Mutating an antibody Fv against a DUF4871 protein

The target was a DUF4871 domain-containing protein from an unclassified member of the Bacillaceae, possibly just one domain of the full protein. The site covered a face of beta strands and the adjoining loops, where hydrophobic side chains lay among charged ones.

Target sequence: MNIKWTSISLLFILAVSLLYGCSGEESWKPSETFTHDHLTLYGVEGTFGMVKVNGEADEPAFPVGQGRQYDLFFLGDSKEFGGATYTMMATHQGTEEAVQLYEGEIANNRSGAKLFLDEAGLWKISVTVDERPFASFIVEVDEK

Starting Fv: VH: QVQLVQSGAEVKKPGSSVKVSCKASGYIFKYHDLHWVRQAPGQGLEWIGYIDPEDGDAEYNQKFKDKATITADESTNTAYMELSSLRSEDTAVYYCARWDSGDDYWGQGTLVTVSS VL: DIQMTQSPSTLSASVGDRVTITCSASSSINFAHWYQQKPGKAPKLLIYTTTYLASGVPARFSGSGSGTEFTLTISSLQPDDFATYYCHQYHYDPNTFGQGTKVEVK

In silico complex, binder last:
């Protein structure tokens, strides 16, 4: 009697489909901003923040297709930041290939970076400090 | 060491043009905008504009839009500013500069003197 | 355009004095930067992002402010501090500088 086997197989297929659909594949949302020294920063509170410091009034914080200058804040209380290097990588939603946005050195727990993002939509920015993961967050890149 | 080295002083007649160079070294040229600032004798600092060396896009203070042309050559790490239709009011020291969070770098300045 | 207006234009002071220079923006900005310039030299960054000291700047320099009002303070003036000071904003194009404040010997 094969009916019981086929019923069990269909239940397994449905259960797998439901688990697959419940995986949170659409979990990408812009990360919450936070306040630091009266500034609104993009990043990970207590760890890393960034803010655009040039451009036109009323343009998005992350405009597509234009290089913009950002002030960077390294927010941990660690001496490892003095003279440390960092790399900023970004991945557009729906791709696996990360691109390098910038690399530089940290001085006084700060740095500046010129970033260029060539597609609108959600991007995951990943920051490493001395080749160690440091912060990861999602920003929305918009047309002006 | 980051350095910005500008071309030497120029004496020009009214109506002529001048091209000032700014050669960058000690950093990745395309990662930073380069700005031009002028200072007339006894006067304050006045922003002219900047260039993004990666794509050659320049932005200008509206006051200088018909006066200055800013370009960059990524292959030589050199930015240029050309001033056209020179007048005596254009007599100034012209600086190239790069400013990051926490650090700034300025060229030594180029004196352009416009006199007959 | 964001106009940056410094006060005073000239300040006479003695070594040891507390010196305060203000910068008013014509509309709200997120932060201001401060530069020192000596005759015949390029400007040099002192304070960035309103409150942070640039590399190698002595702790007697400090900055404060928000919105439209920003202040540079020298807690105890030293002989090396007689110079002209400029505030700067580059958050909005065009970049603008204050007109300068000359700190000179009394």
């Amino acid at each position: 009697m094969n009916i019981k086997w086929t019923s069990i197989s269909l239940l397994f297929i449905l259960a797998v489909s439901l688990l697959y659909g419940c995986s949170g594949e659409e979990s990408w949302k812009p990360s919450e901003t936070f306040t630091h020294d009266h500034l609104t920063l993009y990043g990970v509170e207590g760890t890393f923040g960034m803010v655009k410091v040039n451009g036109e009034a009323d343009e998005p914080a992350f405009p597509v297709g234009q290089g913009r200058q950002y002030d960077l804040f390294f927010l941990g209380d660690s001496k490892e930041f003095g003279g440390a290097t960092y790399t900023m990588m970004a991945t557009h939603q729906g791709t696996e290939e990360a691109v390098q946005l910038y690399e530089g050195e940290i001085a006084n727990n700060r740095s500046g970076a010129k970033l260029f993002l060539d597609e609108a939509g959600l991007w995951k920015i990943s920051v490493t400090v001395d080749e160690r993961p440091f912060a990861s967050f999602i920003v929305e890149v918009d047309e002006k | 060491q980051v350095q910005l080295v500008q071309s030497g002083a120029e004496v020009k007649k009214p109506g002529s043009s001048v091209k000032v160079s700014c050669k960058a070294s000690g950093y990745i040229f395309k990662y930073h905008d380069l700005h031009w600032v002028r200072q007339a004798p006894g006067q304050g600092l006045e922003w002219i504009g900047y260039i993004d060396p990666e794509d050659g896009d320049a932005e200008y203070n509206q006051k200088f839009k018909d006066k200055a042309t800013i370009t960059a050559d990524e292959s030589t790490n050199t930015a240029y500013m050309e001033l056209s239709s020179l007048r005596s009011e254009d007599t100034a020291v012209y600086y190239c500069a790069r400013w990051d969070s926490g650090d700034d770098y300025w060229g030594q300045g180029t004196l352009v003197t416009v006199s007959s | 355009d964001i106009q940056m207006t410094q006060s005073p234009s000239t300040l006479s002071a003695s070594v040891g004095d507390r010196v305060t220079i203000t910068c008013s923006a014509s509309s709200s900005i997120n932060f201001a930067h401060w530069y020192q310039q000596k005759p015949g030299k390029a400007p040099k960054l002192l304070i960035y992002t309103t409150t942070y000291l640039a590399s190698g700047v002595p702790a007697r320099f400090s900055g404060s402010g928000s919105g439209t009002e920003f202040t540079l303070t020298i807690s105890s003036l030293q002989p090396d501090d007689f110079a002209t000071y400029y505030c700067h904003q580059y958050h909005y194009d065009p970049n603008t500088f204050g007109q300068g404040t000359k700190v000179e010997v009394k």

All structures and outcomes here were computed, so statements about binding describe the predicted quality of an interface and rest on no experiment. Antibody residues carry H: or L: for the heavy or light chain, target residues have no prefix, and numbering is sequential along each chain.

In the starting model, H:Asp33 and H:Asp52 formed salt bridges with Lys114, while CDR-H1 rested against Tyr102. L:Phe31 covered a hydrophobic patch of Leu39, Val51 and Val53, CDR-L2 faced Asp71, Phe73 and Arg110, and CDR-L3 ran along the loop from Val53 to Ala57.

1. The framework mutation L:Tyr48Ser left computed binding about the same. The tyrosine had lain against Arg110, which the short serine hardly reached. L:Thr49 and L:Tyr52 picked up packing with Leu39 and Asp37, perhaps compensating, although H:Tyr31 lost its hydrogen bond to Gln100. The starting design was kept.

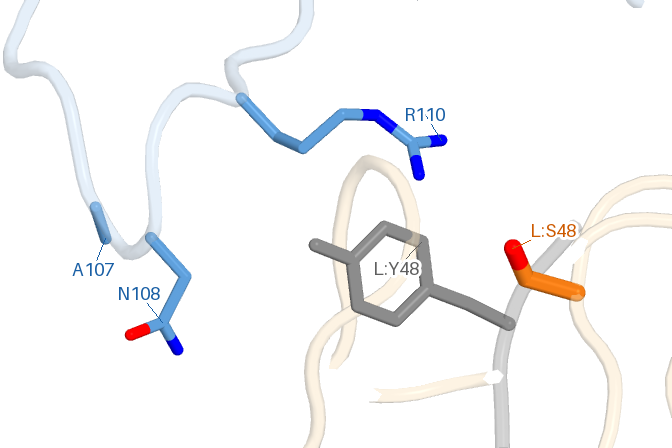
L:Tyr48Ser beside Ala107, Asn108 and Arg110, with the old side chain in gray, the new one in orange and target residues in blue. In every panel, a dashed line is a polar contact in that particular model; the discussion ignores those that don't recur across predictions.

2. With H:Tyr31Ile and H:Asp52Tyr together, computed binding went down sharply, and both were dropped. H:Tyr31 had hydrogen-bonded to Gln100 and packed against Tyr102, and H:Asp52 had paired with Lys114. The candidate could not be placed reliably on the target. Trading a charge partner for a bulky ring was a plausible cause, but the two effects could not be separated.

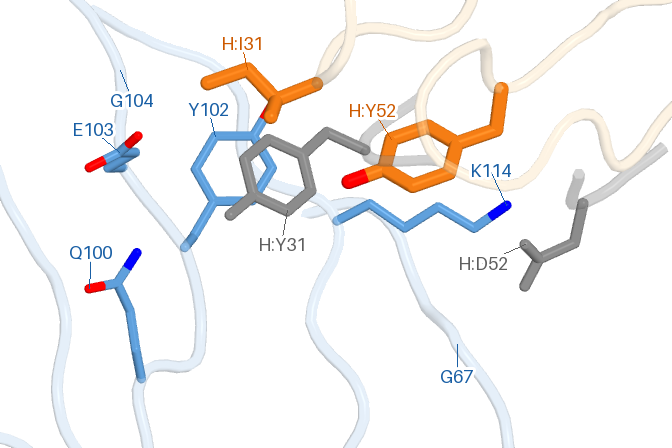
H:Tyr31Ile and H:Asp52Tyr near Gln100, Tyr102, Glu103 and Lys114.

3. L:His91Met, in CDR-L3, was computed to be unfavorable and was discarded. The histidine had packed against Val53 and shared a main-chain hydrogen bond with it. With methionine the binding geometry was uncertain, so a role for the ring in seating this loop remained an inference.

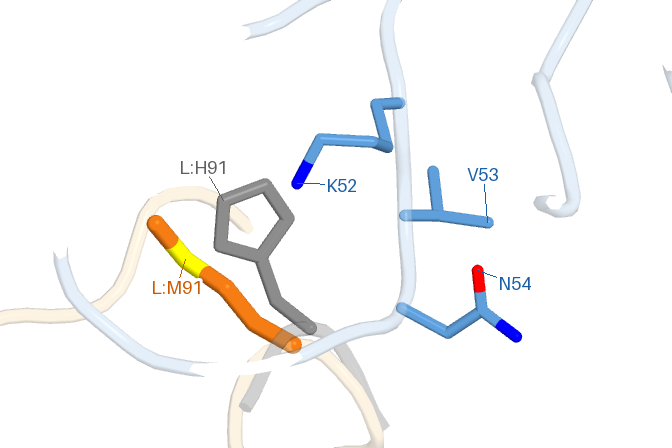
L:His91Met laid onto the earlier design's pose, beside Lys52, Val53 and Asn54.

4. Computed binding went up with L:Asn30Gln in CDR-L1, and this candidate became the best design so far. The mutation lengthened an amide side chain by one methylene. Neither residue made a persistent contact with the target, so the contacts did not explain the gain.

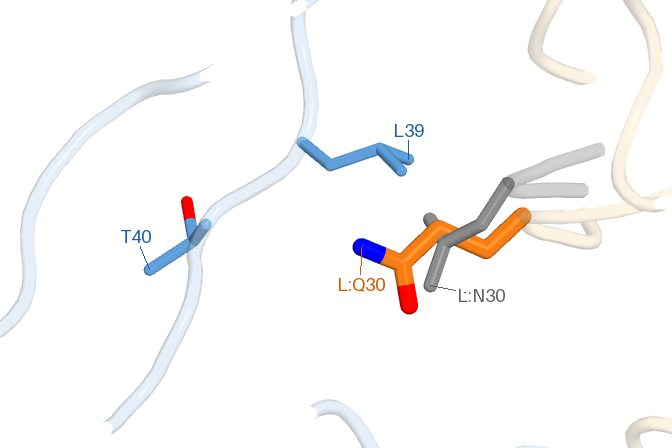
L:Asn30Gln near Leu39 and Thr40.

5. The CDR-L3 pair L:Tyr90Asn and L:Asp93Leu was computed to be favorable and was carried forward. L:Asn90 kept the contact with Val53 and added a main-chain hydrogen bond to Asn54. L:Leu93 preserved the main-chain bond to Gly55 and extended its packing to Asn54. It also removed a carboxylate that had sat near Glu56 in the starting model, so both a closer fit and less repulsion may have helped. Elsewhere, H:Tyr50 met Asn54, L:Thr49 met Phe73 and L:Gln30 bonded to the Thr40 backbone, while the heavy chain gave up some contact with Asp71, Tyr102 and Lys114.

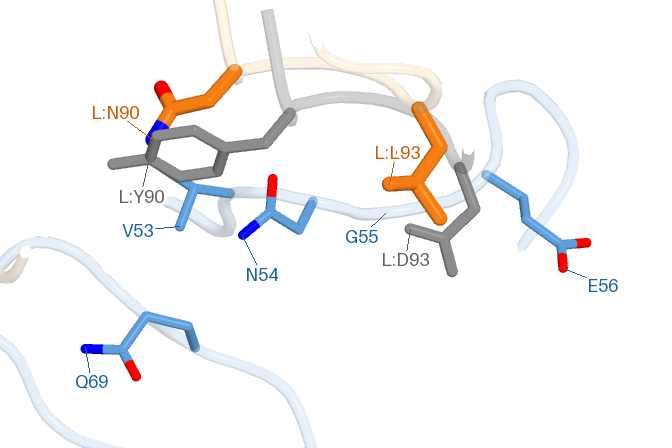
L:Tyr90Asn and L:Asp93Leu with Val53, Asn54, Gly55, Glu56 and Gln69.

6. L:His91Asp sent computed binding far down, and histidine stayed. By now it was hydrogen-bonding to the Lys52 backbone, whereas aspartate only grazed Val53, Asn54 and Gly55. The bond from L:Gln30 to Thr40 disappeared too. Like methionine, aspartate lacks both the ring and a side-chain hydrogen-bond donor, which may be why neither could stand in.

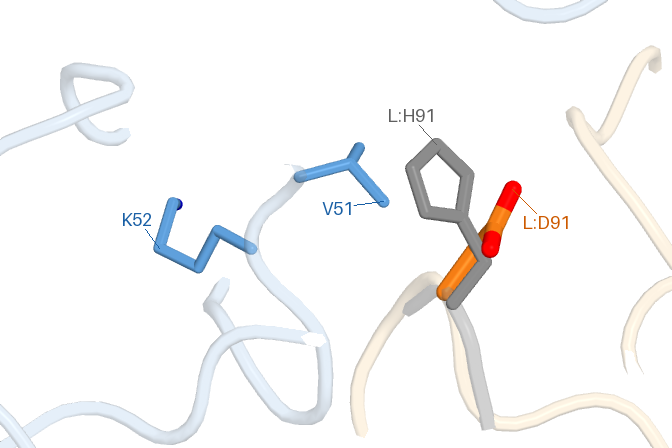
L:His91Asp beside Val51 and Lys52.

7. L:Tyr48Arg made no appreciable difference to computed binding and was not adopted. Arginine still packed against Arg110 and added a salt bridge to Asp71, while H:Asp100 gained a main-chain bond to Gly112. The cost of putting a positive charge beside Arg110 may have cancelled those gains.

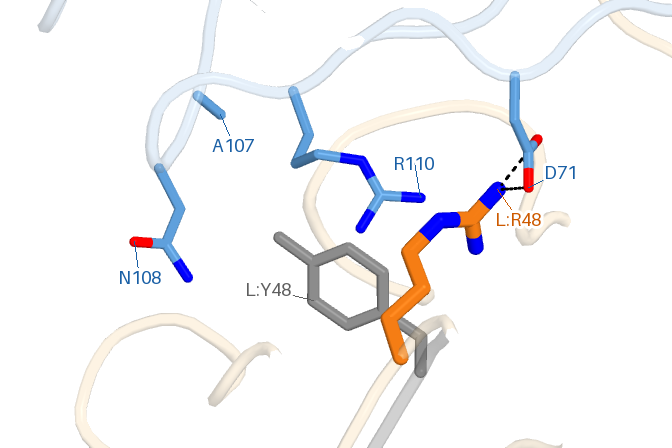
L:Tyr48Arg with Asp71, Ala107, Asn108 and Arg110.

8. In CDR-H1, H:Tyr31Lys was computed to be favorable and joined the best design so far. At this stage the tyrosine made only glancing contact with Tyr102. Lysine hydrogen-bonded to the Glu103 backbone, suggesting that a long, flexible donor suited this strand better than a loosely placed ring.

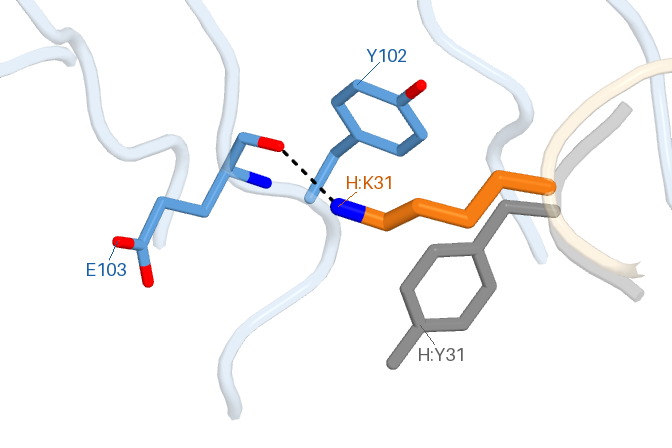
H:Tyr31Lys beside Tyr102 and Glu103.

9. Computed binding held about level with L:Gln30Glu, so glutamine remained. Glutamate retained the hydrogen bond to the Thr40 backbone but lost the packing there, and L:Ser66 came away from His38. Lys114 exchanged H:Asp33 for H:Asp55 as a salt-bridge partner. The extra charge brought no evident benefit.

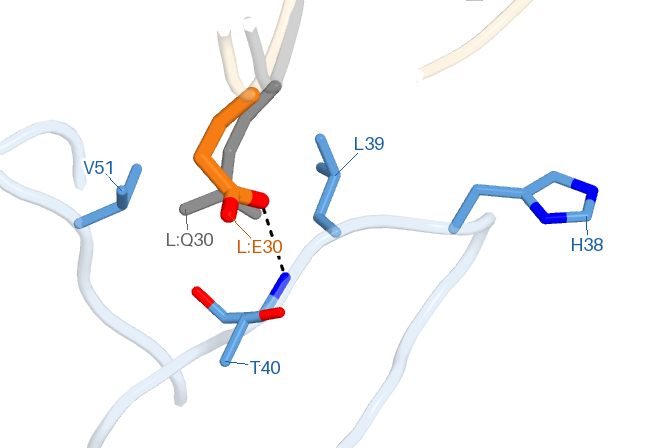
L:Gln30Glu with His38, Leu39, Thr40 and Val51.

10. The candidate combining L:Phe31Glu and L:Tyr52Gln was computed to be strongly unfavorable and was set aside. Glutamate kept the contact with Leu39, but lost Val51 and Val53 and brought a negative charge close to Asp71. Glutamine lost the tyrosine's hydrogen bond to Asp37 and its packing against Phe73. Stripping aromatic cover from these hydrophobic surfaces probably hurt, though each mutation's share was unknown.

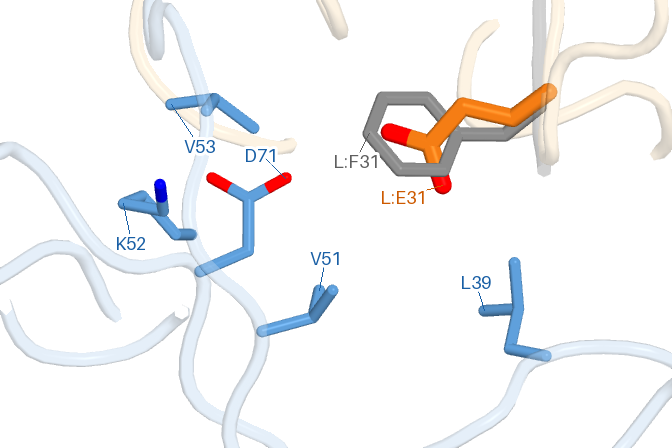
L:Phe31Glu among Leu39, Val51, Lys52, Val53 and Asp71.

11. When H:Lys31Leu was paired with L:Tyr52His, computed binding went down, and neither was kept. Leucine touched Asn2 and bonded to Tyr102 through its backbone, but could not replace lysine's bond to Glu103. Histidine only brushed Asp37 and no longer packed against Phe73. Either loss could have mattered. Lys114 again switched from H:Asp33 to H:Asp55, as it had without apparent cost in candidate 9.

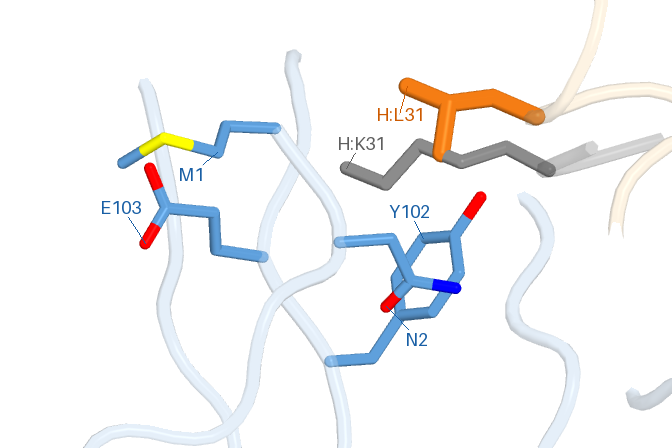
H:Lys31Leu near Met1, Asn2, Tyr102 and Glu103.

12. L:Thr49Ile together with the reversion L:Asn90Tyr was computed to be unfavorable, leaving the best design so far unchanged. Isoleucine still packed against Leu39 and Phe73 but lost threonine's packing and hydrogen bond with Arg110. L:Tyr90 kept the Val53 contact and the main-chain bond to Asn54, so that bond did not require asparagine. The missing threonine hydroxyl was a reasonable suspect, but it was not tested alone, and packing at His38 and Thr40 was also lost.

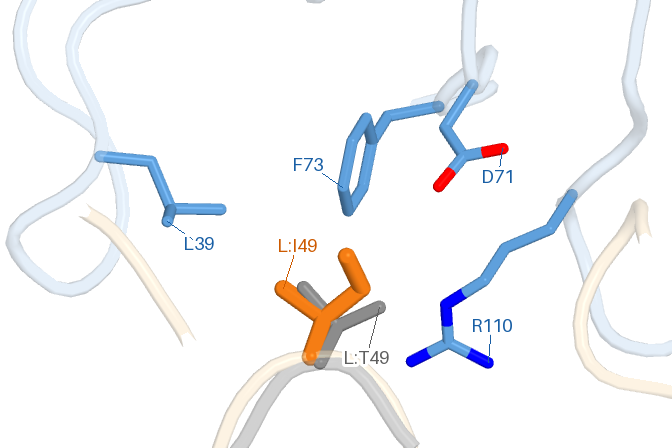
L:Thr49Ile among Leu39, Asp71, Phe73 and Arg110.

13. H:His32Tyr and H:Asp100Asn together moved computed binding up, and both were retained. Position H:32 only skimmed Tyr102 with either ring. In CDR-H3, the aspartate had lacked a stable partner, whereas asparagine hydrogen-bonded to Gln69 and packed against Gly112. A neutral amide may have suited those strands better, although no candidate isolated it. H:Glu59 also gained a salt bridge to Arg68, H:Lys31 a backbone bond to Tyr102 and L:Tyr48 a hydrogen bond to Asn108, while L:Tyr52 lost its bond to Asp37.

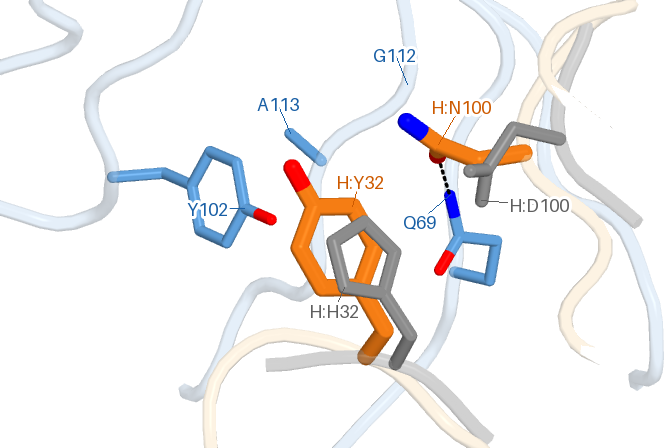
H:His32Tyr and H:Asp100Asn with Gln69, Tyr102, Gly112 and Ala113.

14. With H:Glu59Val and L:Thr49Gln, computed binding was essentially unchanged, and the pair was not taken forward. Valine gave up the Arg68 salt bridge but also removed a like charge near Glu56, possibly an even trade. Glutamine, unlike the earlier isoleucine, kept a hydrogen bond to Arg110, and it added one to Asp71 while staying against Phe73. Nearby changes were mixed: L:Tyr52 bonded to Arg110 but left Phe73, and H:Ser101 lost its bond to Asp71.

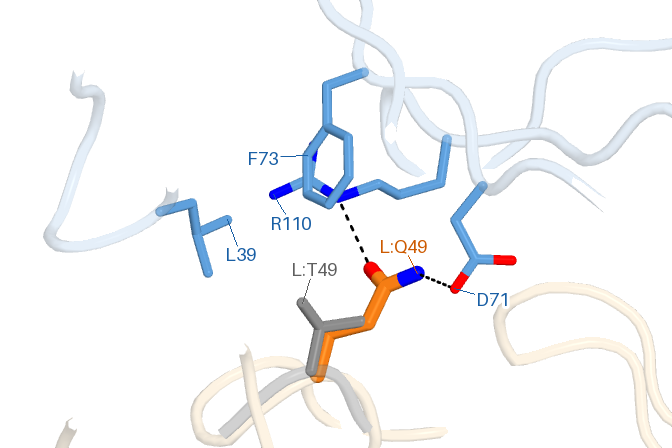
L:Thr49Gln among Leu39, Asp71, Phe73 and Arg110.

15. Combining L:Tyr48Ser with L:Leu93Tyr drove computed binding steeply down, and both were rejected. Serine exchanged the Asn108 bond and Arg110 packing for a hydrogen bond to Arg110. L:Tyr93 kept leucine's contacts and even added a bond to the Asn54 backbone. However, H:Tyr50 lost its packing against Asn54, H:Glu59 its bridge to Arg68 and H:Asn100 its bond to Gln69. Since L:Tyr48Ser alone had been neutral, the larger ring at L:93 may have disturbed the heavy chain's fit, though that earlier test had a different background.

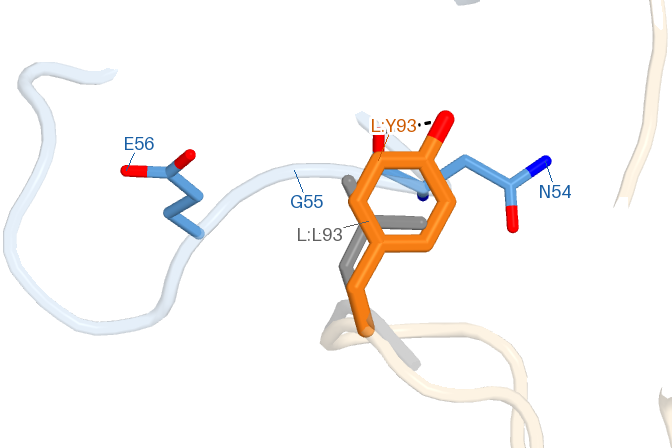
L:Leu93Tyr beside Asn54, Gly55 and Glu56.

Candidate 13 was the best overall, with computed binding far above the start and a confidently predicted interface. It carried H:Tyr31Lys, H:His32Tyr, H:Asp100Asn, L:Asn30Gln, L:Tyr90Asn and L:Asp93Leu.

Final Fv: VH: QVQLVQSGAEVKKPGSSVKVSCKASGYIFKKYDLHWVRQAPGQGLEWIGYIDPEDGDAEYNQKFKDKATITADESTNTAYMELSSLRSEDTAVYYCARWNSGDDYWGQGTLVTVSS VL: DIQMTQSPSTLSASVGDRVTITCSASSSIQFAHWYQQKPGKAPKLLIYTTTYLASGVPARFSGSGSGTEFTLTISSLQPDDFATYYCHQNHYLPNTFGQGTKVEVK

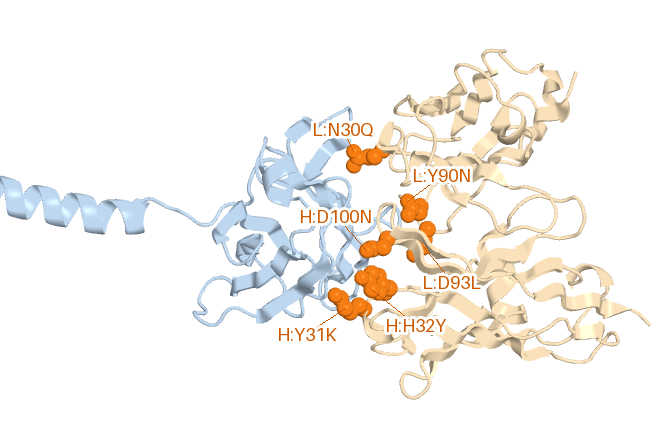
The whole final complex, with the target in pale blue, the binder in pale orange and side chains that differ from the start as orange spheres.

On the light chain, the predictions favored aromatic rings at L:31, over Leu39, Val51 and Val53, and at L:52, against Phe73, with a polar residue at L:49 to bond to Arg110. They favored glutamine at L:30, histidine at L:91 and the pair L:Asn90 and L:Leu93, whose backbones bonded to Asn54 and Gly55. On the heavy chain, they favored lysine at H:31 reaching the Glu103 backbone, aspartates at H:33 and H:52 around Lys114, and a neutral amide at H:100 together with tyrosine at H:32. Position L:48 tolerated both single mutations tried. The predictions argued against replacing L:His91 and, less certainly because the mutations came in pairs, against an acid at L:31, smaller polar residues at L:52, aliphatic residues at H:31 or L:49, and bulky rings at H:52 or L:93.